# Fitting a helical minibinder to a phosphopantetheinyl transferase

How does a small protein hold on to a surface where charged side chains lie beside greasy ones? Covering nonpolar groups is usually rewarded, but stripping water from a charge is costly unless a partner takes its place. That is the problem posed by this target, a 4'-phosphopantetheinyl transferase family protein from Eubacterium.

Target sequence: MVDTIIISIAEAKKVSADFFIANYPLRYKRSFQYSNSDDALRCLAVALLLDKAGIKENEVTVDENGKPALKNGGYISISHSGEYCALAVADTPVGVDVEQIGRVDDRIASRFFTETERQWAHGDATRLTVVWTVKEAVAKLDGTGIKMLWNSIDVTPLVNGNELDFNGKKIKAEIKNLDNYILSVCKACTP

Starting minibinder, 65 residues: GDGDDEDEEERDGRRYLRDRREFERLTRRDLEGSPDYDLDDPEDRAWYEYATDFLLEQFDEILGV

Modelled complex:
Amino acid sequence: MVDTIIISIAEAKKVSADFFIANYPLRYKRSFQYSNSDDALRCLAVALLLDKAGIKENEVTVDENGKPALKNGGYISISHSGEYCALAVADTPVGVDVEQIGRVDDRIASRFFTETERQWAHGDATRLTVVWTVKEAVAKLDGTGIKMLWNSIDVTPLVNGNELDFNGKKIKAEIKNLDNYILSVCKACTP
Amino acid sequence: GDGDDEDEEERDGRRYLRDRREFERLTRRDLEGSPDYDLDDPEDRAWYEYATDFLLEQFDEILGV
């Protein structure tokens, strides 16, 4: 089972600094290190997502690849883009990605998509974003490295609604269109 | 638990900088080798800068906690 929470980063403006100071002090301190106010707000919005999931700040760490992890088991994945932040929580490996339609263009796809992925997308901005968010979600689920992500993962089975077998895991995707954004969640199935 | 937060921040910082630099290098190498654009053309140059920033932003999201 995957619990996915998505919020607008504007929701963090409605929360007092005292809440963050008391419950997510490290993220509160980190938010002042961003020069862009939206980046600072995204940092706080992640704290709000963790709170909604019942995850305390001291339960989160990073693994050897820089991926967010839970100290006591379980799996999380975090993504933010533009107006939104998302958190996925599961008892199996999971990845989430949210991205604004239009940011992934044909020229980016020509470099980083497989031929079958490009054919599936056929230059459509929404489809390009679907492929991108699914590839990012799989990469986050895998957690082992980003160097070969773009060319080494063909996610065409996932965008067609089928399972993908990758690194010994069977992966399923859930894809939603949310107000000019695509949200993709990928989860591992039992072998 | 006591001083582990600073050790984690230092470890995260070194890994982040190493991995980000490698990702940036590969991204720039790939984009600069493209036959699809000319960096002397202002529109292609603007796209190159946009694409580089977008891809680095995506890398930064991997370290989102």

All structures and outcomes here come from computational prediction, and none is measured in an experiment. Each variant is built on the baseline, the best design so far, and compared with it. Swaps always name binder residues.

## Along the second helix

How does predicted binding respond to A51L with G64F?

Result: It is essentially unchanged. Leucine 51 meets target I108, as alanine does. In the binder's tail, G64 grazes target P68, whereas phenylalanine lies against Y34, C43 and H80. The added contact brings no clear benefit, and binder W47 loses its hydrogen bond to target D105. Neither swap is kept.

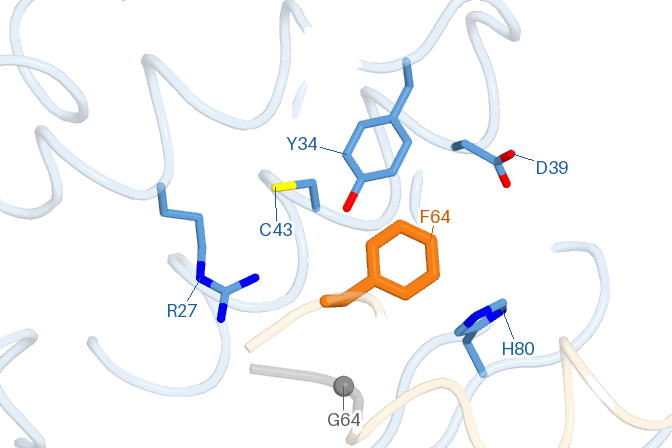
G64F is shown near target Y34, C43 and H80, with the old residue in gray, the new one in orange and target residues in blue. Throughout, dashed lines are the polar contacts of just the one model drawn; the text follows the consensus of the predictions, so the two can differ.

Does L63Y, at the end of helix 2, weaken or strengthen the modelled grip?

Result: It strengthens it. Leucine hardly reaches target G66, while tyrosine rests against it. Glycine leaves its backbone exposed, which plausibly suits a flat ring. Binder I62 also gains contact with target G145, although binder S34 loses its hydrogen bond to target R111. L63Y joins the baseline.

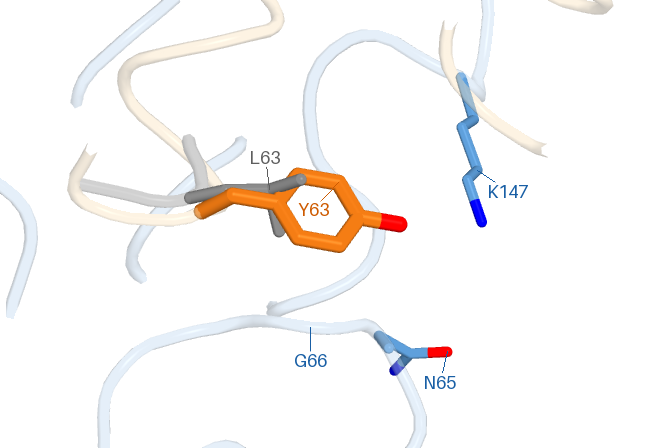
L63Y is shown with target N65, G66 and K147.

What is the predicted verdict on F54D?

Result: Strongly unfavorable, with no reliable bound arrangement. From the middle of helix 2, F54 nestles among target V104, I108, W132, E99 and R103. Aspartate probably leaves this largely nonpolar space unfilled while bringing a negative charge near E99. F54 stays.

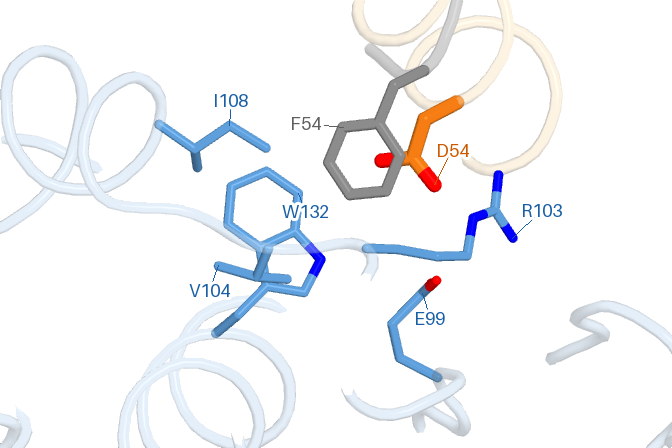
F54D is shown with target E99, R103, V104, I108 and W132.

Where does a variant with W47L, Q58N, F59D and I62L land relative to the baseline?

Result: Far below it in the prediction, so it is dropped. In the baseline, W47 hydrogen-bonds to target D105 and leans on R107 and I108, while Q58 hydrogen-bonds to target E99 and W132. Binder F59 and I62 lie by target I146. Shorter side chains at 47 and 58 may break those bonds, but the variant's placement is too uncertain to show this, and no single swap can be blamed.

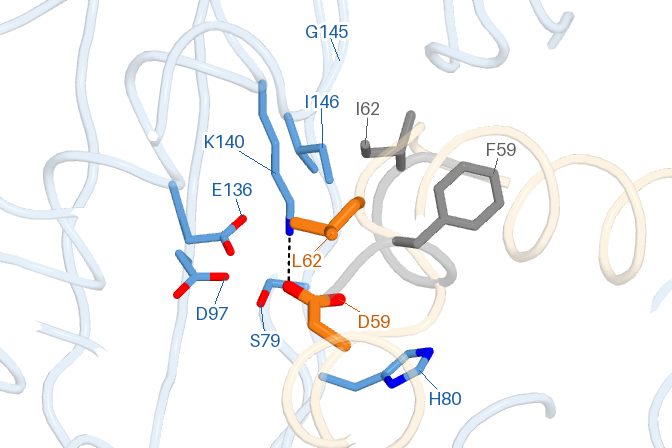
I62L and F59D are shown with target K140, G145 and I146.

Is binding expected to be tighter, looser or the same with F54V and E61Q?

Result: Much looser, again without a dependable model of the complex. Binder E61 hydrogen-bonds to target S79 and the H80 backbone, and forms a salt bridge with K140 that neutral glutamine cannot make. Valine is nonpolar but may be too small to replace the F54 ring. Either change could matter, and both are discarded.

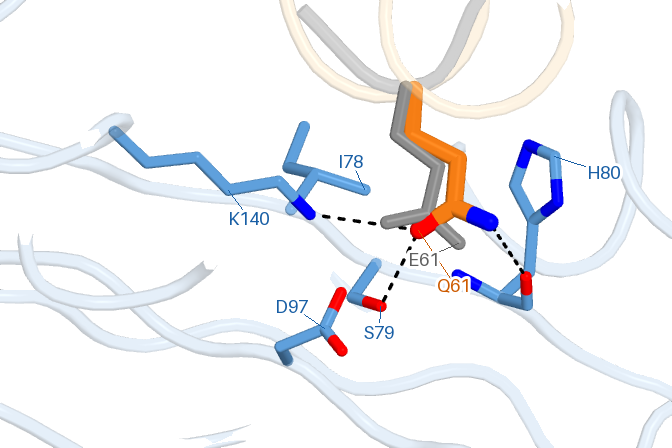
E61Q is shown with target S79, H80, D97 and K140.

How would you characterise the effect of L55F with E57L?

Result: Predicted binding is impaired. F55 touches the same target rings as leucine, F112 and W132. L57 gives up glutamate's salt bridge with target R103, and binder Q58 loses its hydrogen bond to W132. The missing charge pair or crowding by the larger ring could be responsible. The baseline stands.

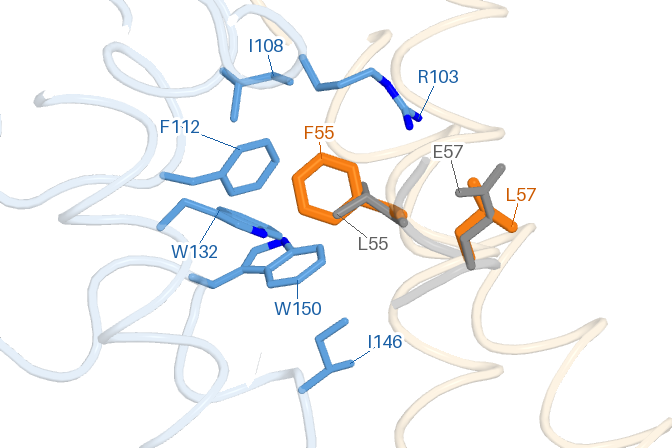
L55F and E57L are shown with target R103, F112 and W132.

## The first helix and its surroundings

Does F23I loosen or firm up the binder's predicted hold?

Result: It loosens it. On helix 1, F23 contacts target I146 and W150, but isoleucine reaches only I146. The lost aromatic contact may matter in this particular baseline, which keeps F23.

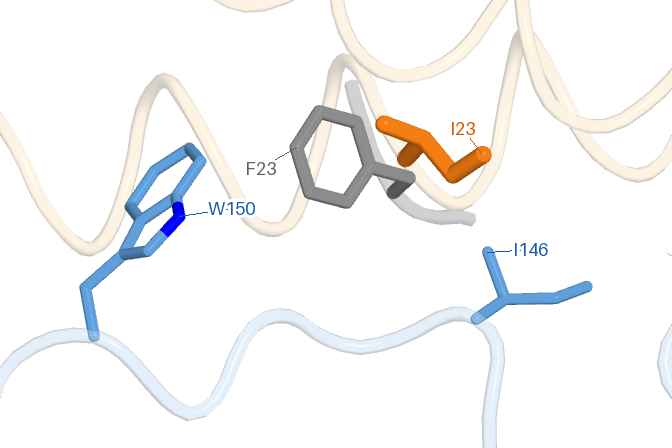
F23I is shown with target I146 and W150.

What is the verdict on G13W?

Result: Favorable, with stronger computed binding. G13 has no lasting contact with the target, whereas tryptophan reaches from helix 1 to target R30, Q33 and Y34. Binder E9 also gains a salt bridge with R30. The broad ring seems to add a foothold, and replacing glycine may steady the helix. G13W is carried forward.

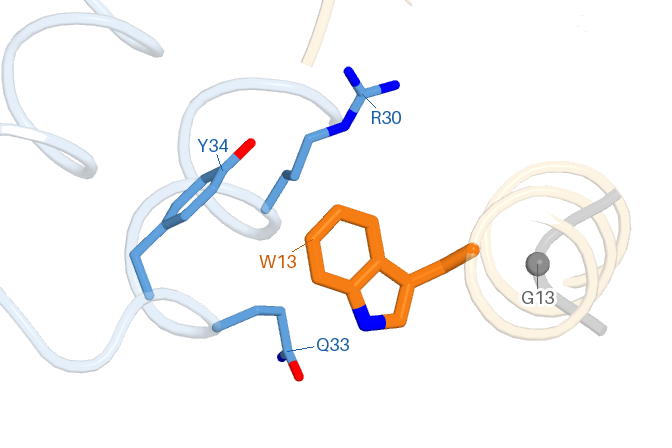
G13W is shown with target R30, Q33 and Y34.

Where does the pairing of F23V and Y50M rank against the baseline?

Result: Below it in predicted binding. Valine loses the contact that F23 makes with target I146. On helix 2, Y50 lies along target R103 and hydrogen-bonds to its backbone, while methionine lacks the hydroxyl and only brushes R103 and D105. The two losses cannot be weighed separately, and neither swap is kept.

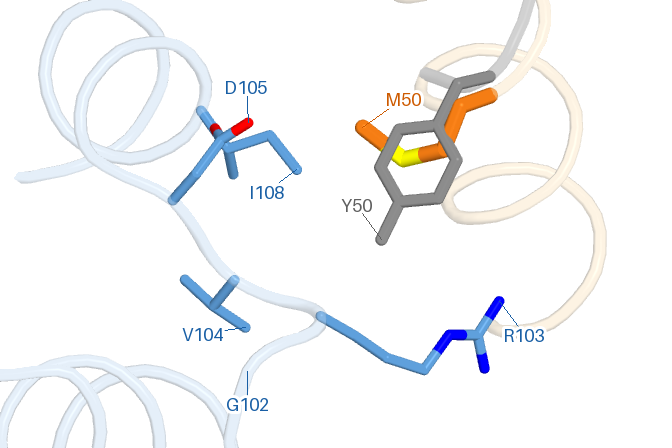
Y50M is shown with target R103, V104 and D105.

## Around target K140 and I146

Do E61S and I62F together give tighter, looser or the same binding?

Result: Tighter, as modelled. E61 pairs with target K140 but also sits close to the acidic D97 and E99. Serine gives up that salt bridge, keeps the hydrogen bond to target S79 and bonds to the H80 backbone. F62 extends isoleucine's contacts with target K140 and I146 to A139 and G145. Reduced repulsion, fuller packing or both may explain the gain. Both swaps enter the baseline.

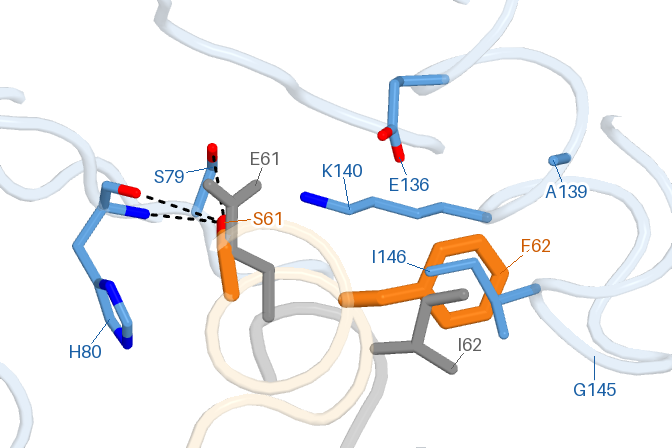
E61S and I62F are shown with target S79, H80, A139, K140 and I146.

What happens to predicted binding with Y37F and F62E?

Result: It is about unchanged. In the binder's connecting loop, F37 touches target R107 more lightly than tyrosine does. E62 still lies against target K140, G145 and I146, and adds a hydrogen bond to the I146 backbone, perhaps offsetting its closeness to the acidic E136. Position 62 apparently does not require a ring. The baseline keeps Y37 and F62.

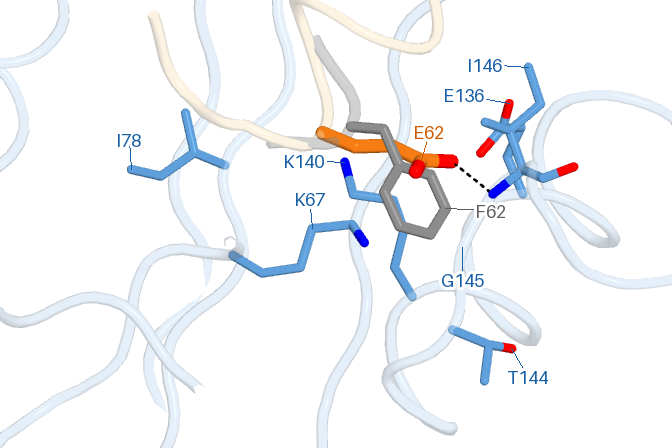
F62E is shown with target K67, E136, K140 and I146.

Does L26E, on helix 1, weaken or strengthen the grip?

Result: Neither, as the computed grip is much the same. Glutamate could in principle pair with target K147, but here it only skims that residue, as leucine does. The swap is not adopted.

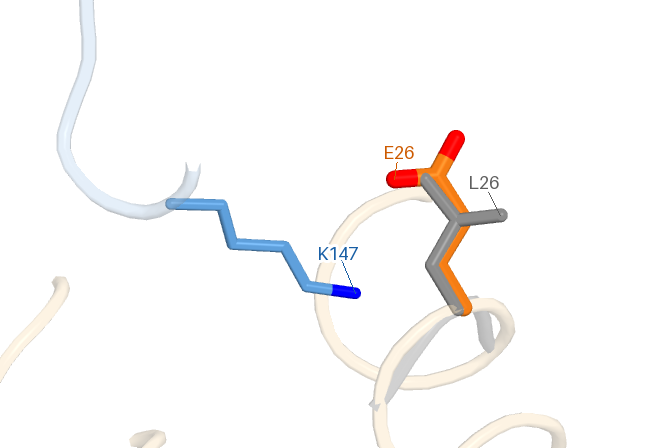
L26E is shown with target K147.

What is the verdict on F23I in the present baseline?

Result: Indifferent, with no real change in predicted binding. Isoleucine again loses target W150, but now touches K147 as well as I146, and the contacts of binder L55 and F62 shift. These adjustments may compensate, suggesting that the cost of a swap depends on the rest of the design. F23 remains.

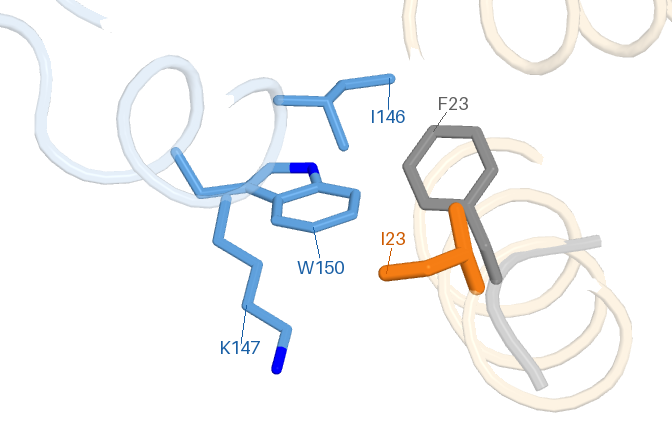
F23I is shown with target I146, K147 and W150.

Where does Y63F land relative to the baseline?

Result: On par in the prediction. Phenylalanine keeps the contact with target G66 but loses tyrosine's contact with I146, including a hydrogen bond to its backbone. The ring therefore seems to matter more than the hydroxyl. Y63 is retained.

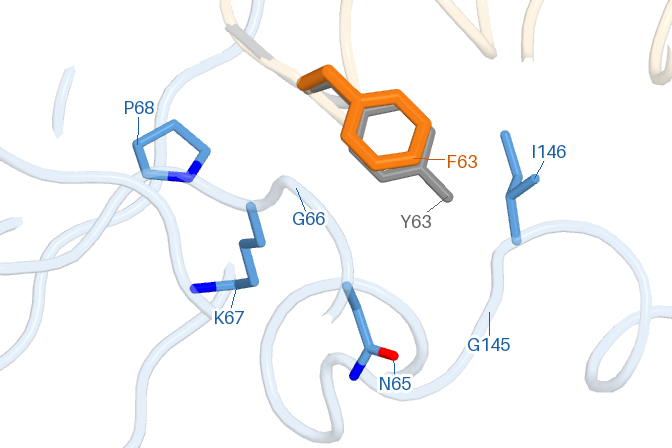
Y63F is shown with target N65, G66 and I146.

## Across the centre and rim

Should E9R with Q58Y bind more tightly, more loosely or the same?

Result: More loosely, by the prediction. R9 replaces the salt bridge to target R30 with a like charge. Y58 trades glutamine's hydrogen bonds to target E99 and W132 for one to E136 and broader contact, while binder L55 loses touch with W132. Charge reversal or added bulk could be at fault, and both swaps are dropped.

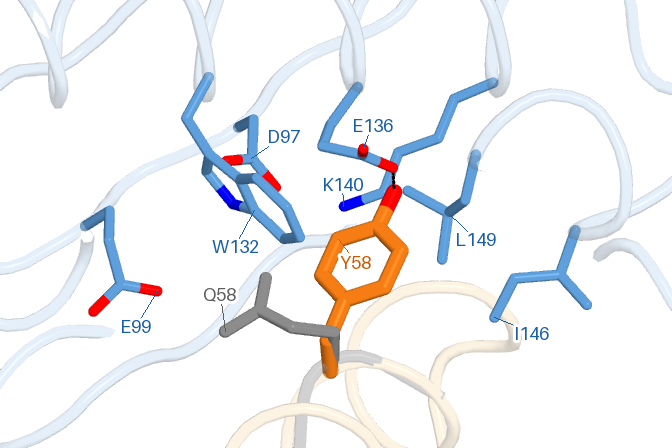
Q58Y is shown with target E99, W132, E136 and K140.

How does binding fare with D5L, L26E, Y37I and F59V together?

Result: It is predicted to improve. Binder E26 now forms a salt bridge with target K147. I37 touches target R107 more lightly than tyrosine does, but its neighbours engage: binder L31 and S34 meet target R111, and the D36 backbone hydrogen-bonds to R107. V59 preserves contact with target I146, and L5, like aspartate, only grazes the target. Since L26E alone is neutral, the gain probably needs other swaps in the set, perhaps through a resettled loop. All four are kept.

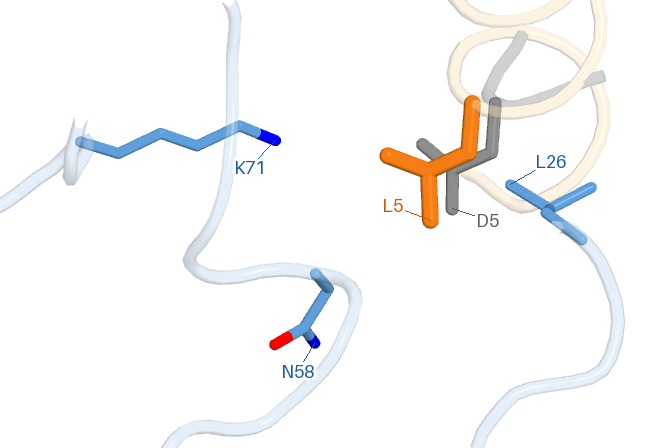
D5L is shown with target L26, N58 and K71.

## What this target wants

This last variant is the best overall, with a confidently modelled interface and far better predicted binding than the start. It carries D5L, G13W, L26E, Y37I, F59V, E61S, I62F and L63Y.

Final sequence: GDGDLEDEEERDWRRYLRDRREFERETRRDLEGSPDIDLDDPEDRAWYEYATDFLLEQVDSFYGV

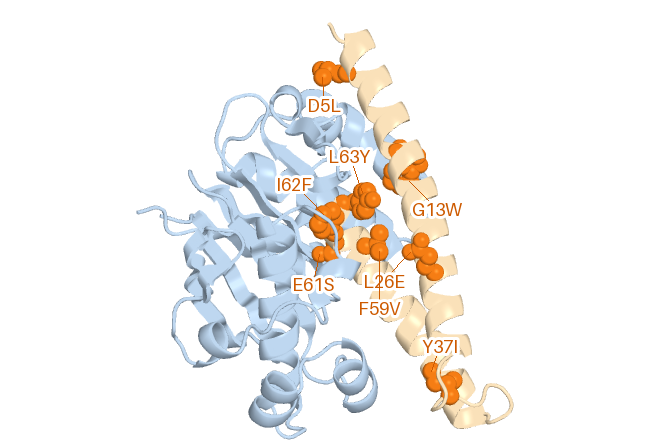
The whole final complex is shown with the target in pale blue, the binder in pale orange and the side chains that differ from the start as orange spheres.

The predictions favor a second helix centred on a large nonpolar ring at 54, against target V104, I108 and W132. They also favor an aromatic at 63 over target G66 and tryptophan at 13 beside target R30, Q33 and Y34. Phenylalanine is the safer choice at 23, though its advantage depends on context.

Evidence from combined swaps is less direct. It favors keeping W47, Y50 and Q58, which both pack and hydrogen-bond, along with leucine at 55. It also supports glutamates at 9, 26 and 57, facing target R30, K147 and R103, and a small polar residue at 61 near target S79. Positions 37, 59 and 62 appear to allow more variety.

The predictions argue against a small or charged residue at 54, and caution against stripping hydrogen-bonding groups from helix 2 or removing the negative charges at 9 and 57. Extra contact alone does not ensure stronger predicted binding.